A binder for this site has to satisfy two kinds of surface at once. The target, a chemotaxis protein, presents helices on which a patch of leucine, alanine, glycine and phenylalanine lies beside an arginine and several acidic side chains. Nonpolar surface is best covered closely, while charged groups need partners to replace any water they lose.

The target sequence was: MNAQRRNLIKAVLADLADLRGRVETIQSEEQDAFDNMPESLQATERGQANEAASEALDEALSAFDEIGSSLNEAMA

The starting binder, a nanobody, was: QVQLVESGGGLVQAGGSLRLSCAASESISSLNSIGWFRQAPGPEREFVATIIIYFPAAYYRNSVKGRFTISRDNAKNTVYLQMNNMKPEDTAVYYCAAGSRGGRFTASTFDYWGQGTQVTVSS

Computed backbone of the complex, before any changes:
């Protein structure tokens, strides 16, 4: 690992941090939409689809964190 | 087992400032995230601010952005929340929280919790 590549990785981590923030906002809005449904609507197909979308976004957030951890290790 | 101990809570007038500290019993470099939640009267702890150890950015609840700043001192295993221009709606018990896995910033993704420190903002 040389200084130029380390600096490129740092720039990628900064971009990932920004994108992660944008995805977190989307996930929060999707989860809020589900949580604000009456329980009877949560059980419907649409309510289940909202929950599934929120769960998929949560998985995406976890993937961002895994990428960040791996990039940080590459600079060690 | 990470233990978290908060300090710095108290009474402040609207527009004032407080600084919260969270001391961790172990190195925070092995965590995914460490940050702050708060609970006003009601059932849920709401996200306030966090850092993700591997990213060079902090993340904030929108209503505190620009007023609160989270920071860390890795040598002391300590995270700080600087709260400026405080408002009565900031009144809550503030909890330090940490997680070893990634994901959304909700109470369910954070595994370790402090005892909480009361922050009261009077008008």
């Amino acid at each position: 690992m040389n200084a130029q590549r380390r600096n490129l990785i740092k720039a990628v981590l900064a971009d990932l941090a920004d994108l992660r923030g944008r995805v977190e906002t989307i996930q929060s809005e999707e989860q809020d939409a589900f949580d604000n449904m009456p329980e009877s609507l949560q059980a419907t197909e649409r309510g289940q689809a909202n929950e599934a979308a929120s769960e998929a976004l949560d998985e995406a957030l976890s993937a961002f964190d895994e990428i960040g951890s791996s990039l940080n290790e590459a600079m060690a | 087992q990470v233990q978290l101990v908060e300090s710095g809570g108290g009474l402040v007038q609207a527009g004032g400032s407080l600084r919260l500290s969270c001391a961790a019993s172990e190195s925070i470099s092995s965590l995914n995230s460490i940050g702050w939640f708060r609970q006003a009267p009601g059932p849920e702890r709401e996200f306030v601010a966090t850092i993700i150890i591997y990213f060079p950015a902090a993340y904030y609840r929108n209503s505190v952005k620009g007023r609160f700043t989270i920071s860390r001192d890795n040598a002391k295993n300590t995270v700080y929340l600087q709260m400026n221009n405080m408002k009565p709606e900031d009144t809550a018990v503030y909890y330090c929280a940490a997680g070893s896995r990634g994901g959304r910033f909700t109470a369910s993704t954070f595994d370790y919790w402090g005892q909480g420190t009361q922050v009261t903002v009077s008008s």

Residues are numbered sequentially along each chain, not by an antibody convention. All structures and effects on binding described here were predicted by computer, and none was measured.

The first variant was G102→E, in the binder's CDR3, where the glycine backbone hydrogen-bonded to target S62. As a result of this mutation, predicted affinity was lost, and the starting design was retained. No reliable pose emerged. A carboxylate here would lie near target D65 and E66, so charge repulsion is a plausible cause.

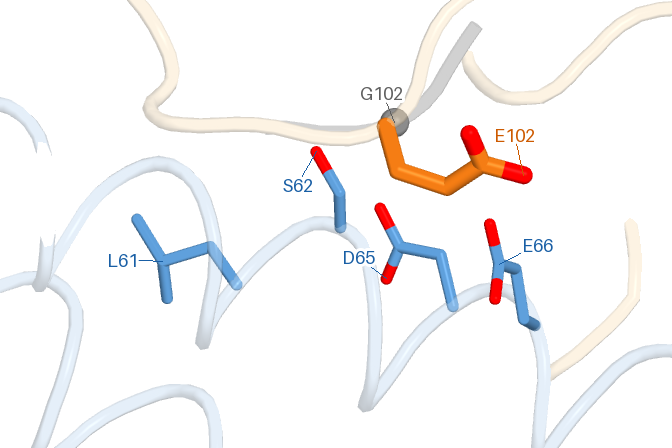
G102→E is laid onto the earlier design's pose near target S62, D65 and E66, with the old side chain gray, the new one orange and target residues blue. In every panel, a dashed line is a polar contact in that particular model; the text goes by what most predictions agree on, which may be fewer bonds.

Next came Y54→A + G102→R. In CDR2, Y54 lay against target G68, S69 and N72, while G102 had its backbone bond to S62. The binder bearing both mutations outperformed the starting design in the prediction and became the best design so far. A54 touched only G68, and R102 reached across S62, D65 and E66. A positive side chain should suit that acidic stretch, although the pairing prevents crediting either mutation alone.

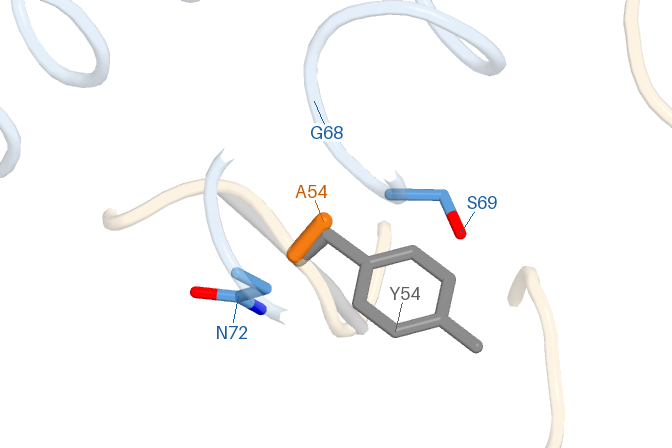
Y54→A is shown with target G68, S69 and N72.

I52→V shortened a CDR2 side chain that rested on target R20. Our model estimated that it boosted binding, and it was carried forward. Valine still met R20, while binder N32 gained packing and a hydrogen bond with target D65, and the A54 backbone bonded to target N72. Removing one carbon may have let the neighboring loops settle closer.

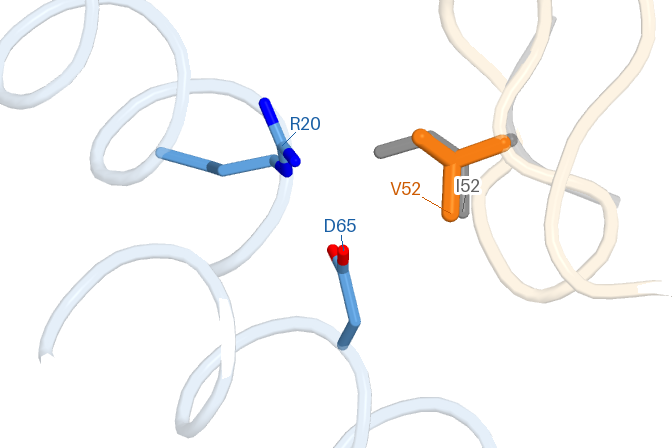
I52→V is shown with target R20 and D65.

F55→H + R102→N altered both loops. F55 sat among target L13, L16, A17, R20, F64 and G68, and R102 covered S62, D65 and E66. As far as predicted binding went, the pair was highly detrimental and was dropped. The complex could not be modelled with confidence. A polar ring in a greasy patch and the loss of a positive charge could each have contributed.

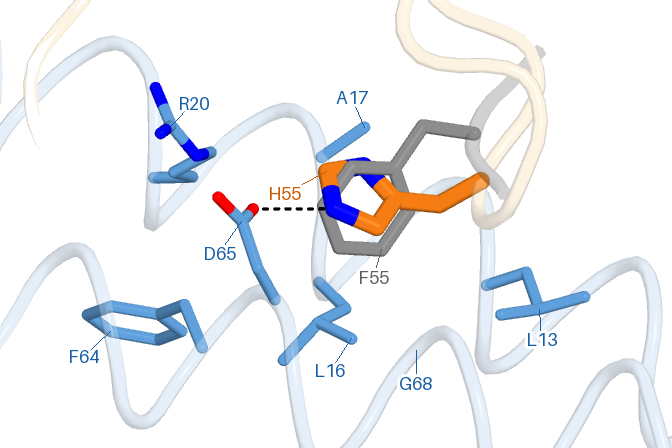
F55→H is shown with target L13, L16, A17, R20, F64 and G68.

R102→S changed only the arginine spanning target S62, D65 and E66. On this prediction, it would make binding weaker, so arginine stayed. Serine touched S62 and hydrogen-bonded to D65 but no longer reached E66. Elsewhere, a few contacts appeared and others vanished, including the binder G103 backbone bond to D65. One short polar group apparently could not replace arginine's reach and charge.

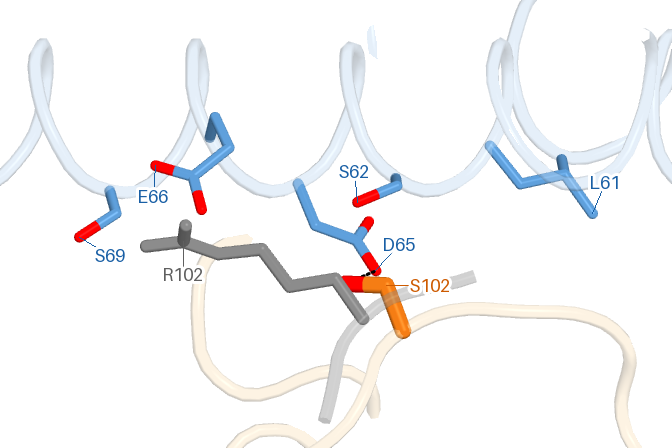
R102→S is shown with target S62, D65 and E66.

In N32→Q + Y59→H, the CDR1 asparagine had been bonded to target D65. The CDR2 tyrosine had donated a hydrogen bond to the target A17 backbone and lain over R20 and G21. With these mutations, much of the predicted affinity was lost, and neither was kept. There was no trustworthy pose to inspect. A longer amide or a shorter ring could each misplace a hydrogen bond.

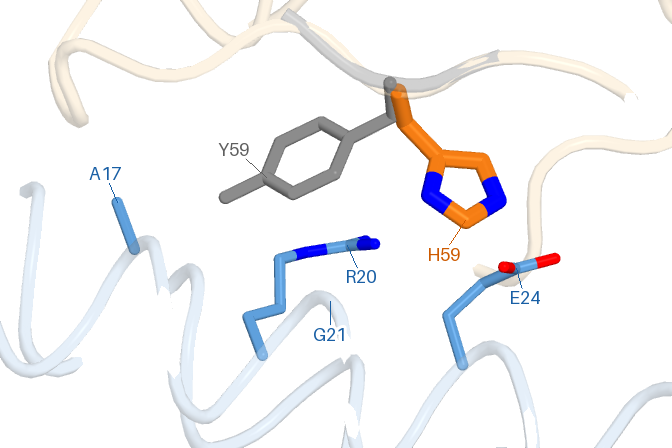
Y59→H is laid onto the earlier design's pose beside target A17, R20 and G21.

Y59→M + R102→K replaced the same tyrosine, on target A17, R20 and G21, and the arginine on S62, D65 and E66. This binder was predicted to underperform the best design so far by a wide margin and was discarded. Its placement was again uncertain. Lysine preserved the charge, whereas methionine lacked both ring and hydroxyl, which casts suspicion on position 59 without isolating it.

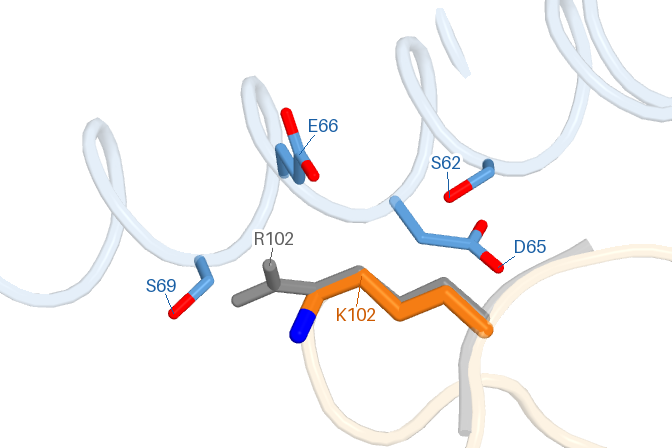
R102→K is shown with target S62, D65, E66 and S69.

F55→V put a small, branched side chain where the ring met target L13, L16, A17, R20, F64 and G68. Our model estimated that it greatly diminished binding, and phenylalanine remained. No convincing pose was found. Since valine is also nonpolar, this patch probably needs size and shape as well as hydrophobicity.

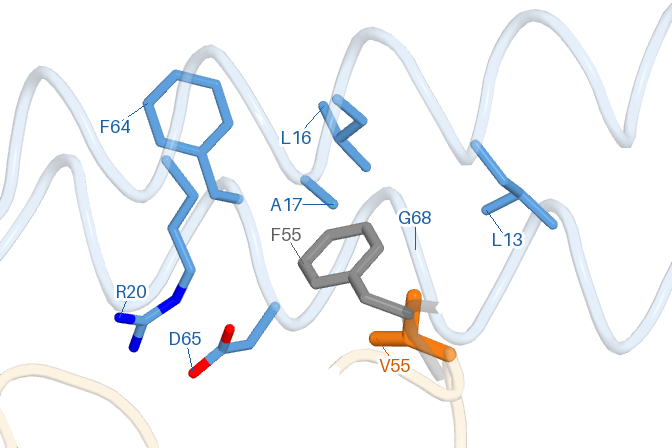
F55→V is shown with target L13, L16, A17, R20, F64 and G68.

F105→L + T109→N changed CDR3 in two places. By then F105 leaned on target R20, and T109 had no consistent target contact. For predicted binding, the pair was beneficial, and both mutations were adopted. L105 lay against target E24 and hydrogen-bonded to it through its own backbone, although binder R104 lost its bond to Q31. N109 made no lasting contact. Leucine may have let the loop fit better at E24, but an indirect contribution from N109 cannot be excluded.

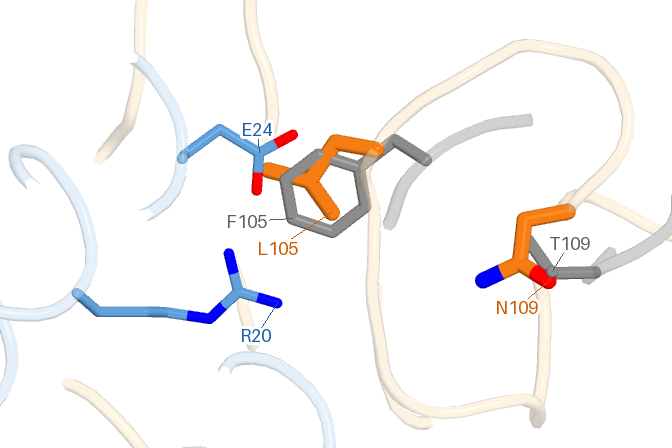
F105→L + T109→N is shown with target R20 and E24.

R104→T removed a CDR3 arginine that touched target Q27 and held D58 through packing, a backbone hydrogen bond and a salt bridge. On this prediction, binding would be weaker, so the mutation was set aside. Threonine preserved the packing and the backbone bond but not the salt bridge, suggesting that the positive charge mattered beside D58.

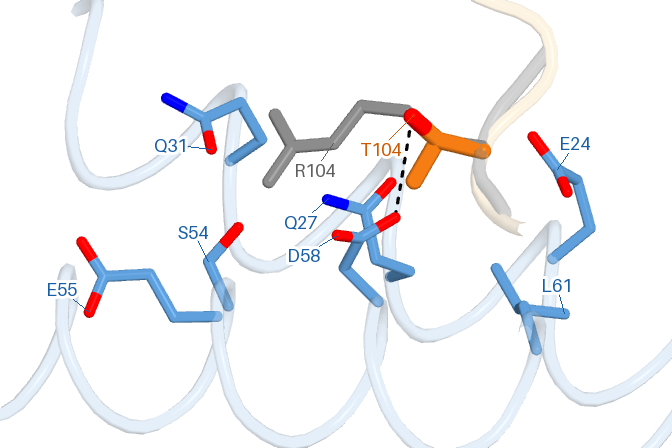
R104→T is shown with target Q27, Q31 and D58.

A57→G removed a CDR2 methyl group that only grazed target A17. As a result, predicted affinity was gained, and this variant became the best design so far. G57 itself had no persistent contact, but neighboring P56 now rested on A17, and binder R104 recovered its hydrogen bond to Q31. The extra room or backbone freedom of glycine may have helped the proline seat itself.

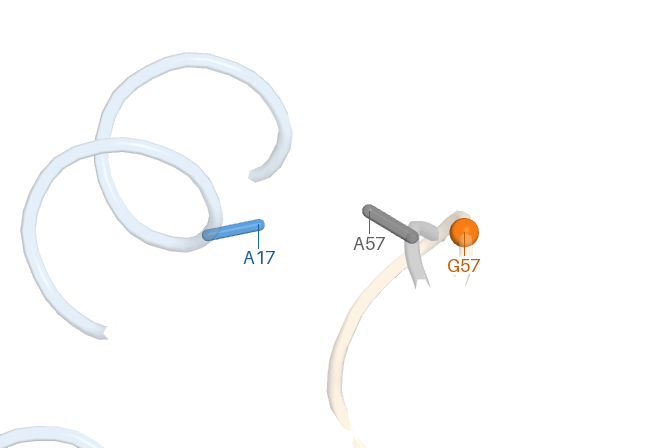
A57→G is shown with target A17.

F55→I returned to the ring lying among target L13, L16, A17, R20, F64 and G68. The binder bearing it fell far short of the best design so far in the prediction and was not kept. Isoleucine reached only L16 and A17, while binder P56 lost target A14 and binder Y59 lost its packing on A17. New contacts, including a salt bridge from binder R102 to target E66, did not compensate. Like valine, isoleucine seemed unable to span the patch as a flat ring could.

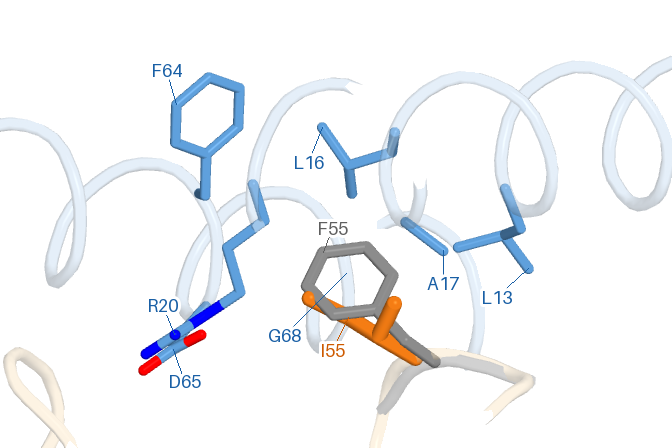
F55→I is shown with target L13, L16, A17, R20, F64 and G68.

A54→R + F55→Y enlarged adjacent residues. A54 touched target G68 and bonded through its backbone to N72, while F55 filled the nonpolar patch. Our model estimated that the pair diminished binding, and both were dropped. R54 added packing on S69 and N72. Y55 retained the phenylalanine's contacts and hydrogen-bonded to the target backbone at F64 and G68. These added contacts do not explain the loss, though burying a hydroxyl or confining an arginine can be costly.

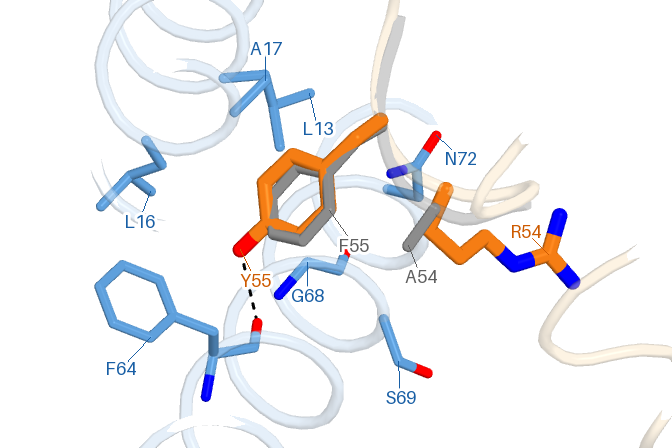
A54→R + F55→Y is shown with target L13, F64, G68, S69 and N72.

P56→D introduced a charge where the CDR2 proline covered target L13, A14 and A17. As far as predicted binding went, it was strongly detrimental and was rejected. Aspartate made no stable contact, and although binder N32 regained packing on D65, Y59 lost packing on A17 and R104 on Q27. The mutation removed a nonpolar ring and a backbone constraint, and either could have mattered.

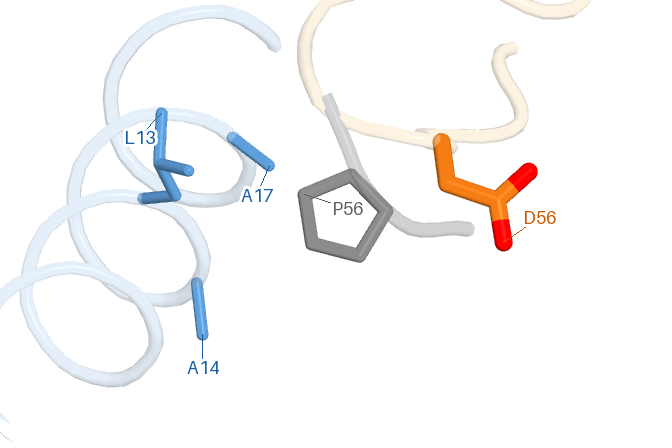
P56→D is shown with target L13, A14 and A17.

P56→L offered a nonpolar replacement for the proline on target L13, A14 and A17. On this prediction, binding would be much weaker, so proline stayed. Leucine also failed to hold a contact, although N32 again packed against D65. Together with the aspartate result, this suggested that proline's compact shape or its restraint on the loop was what counted.

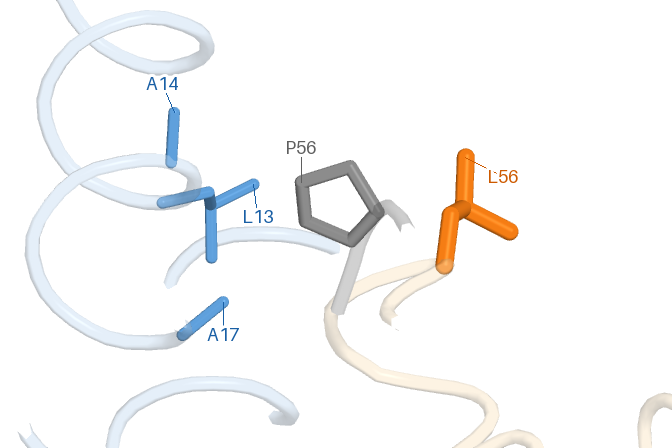
P56→L is shown with target L13, A14 and A17.

G103→M added a side chain to a CDR3 residue whose backbone hydrogen-bonded to target R20 and D65. Predicted affinity was sharply reduced as a result, and glycine was retained. No dependable pose was obtained. A backbone this close to the target may leave no room for methionine, or may need a conformation that favors glycine.

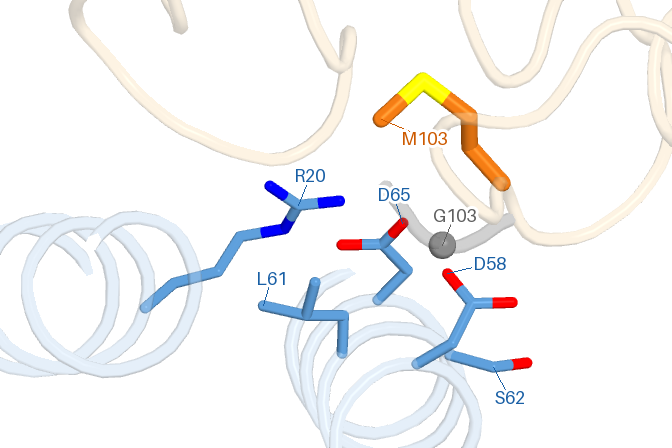
G103→M is shown with target R20, L61, S62 and D65.

The best design overall carried I52→V + Y54→A + A57→G + G102→R + F105→L + T109→N. It had a confidently modelled interface and was predicted to bind far better than the starting design.

Its sequence was: QVQLVESGGGLVQAGGSLRLSCAASESISSLNSIGWFRQAPGPEREFVATIVIAFPGAYYRNSVKGRFTISRDNAKNTVYLQMNNMKPEDTAVYYCAAGSRRGRLTASNFDYWGQGTQVTVSS

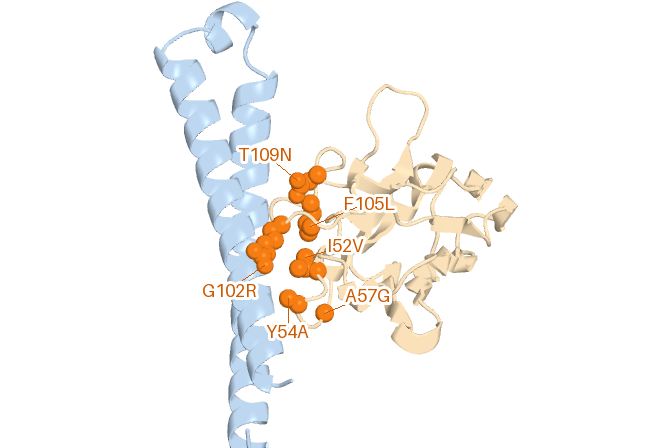
The final complex is shown with the target pale blue, the binder pale orange and side chains that differ from the start as orange spheres.

For this target, the predictions favor a binder with phenylalanine at 55 spanning the patch around target L13, L16 and F64, and proline at 56 covering L13, A14 and A17. They favor arginines at binder 102 and 104, facing the target's D65 and E66 and its D58 respectively, with glycine between them so that the backbone can bond to R20 and D65. Small residues were preferred at binder 52 and 57. Alanine at 54, leucine at 105, tyrosine at 59 and asparagine at 32 also belong to the favored interface, though each was tested only through paired mutations. The predictions argue against branched aliphatic residues at 55, replacing the proline, an acid at 102, short neutral side chains in place of either arginine, and bulk at 103.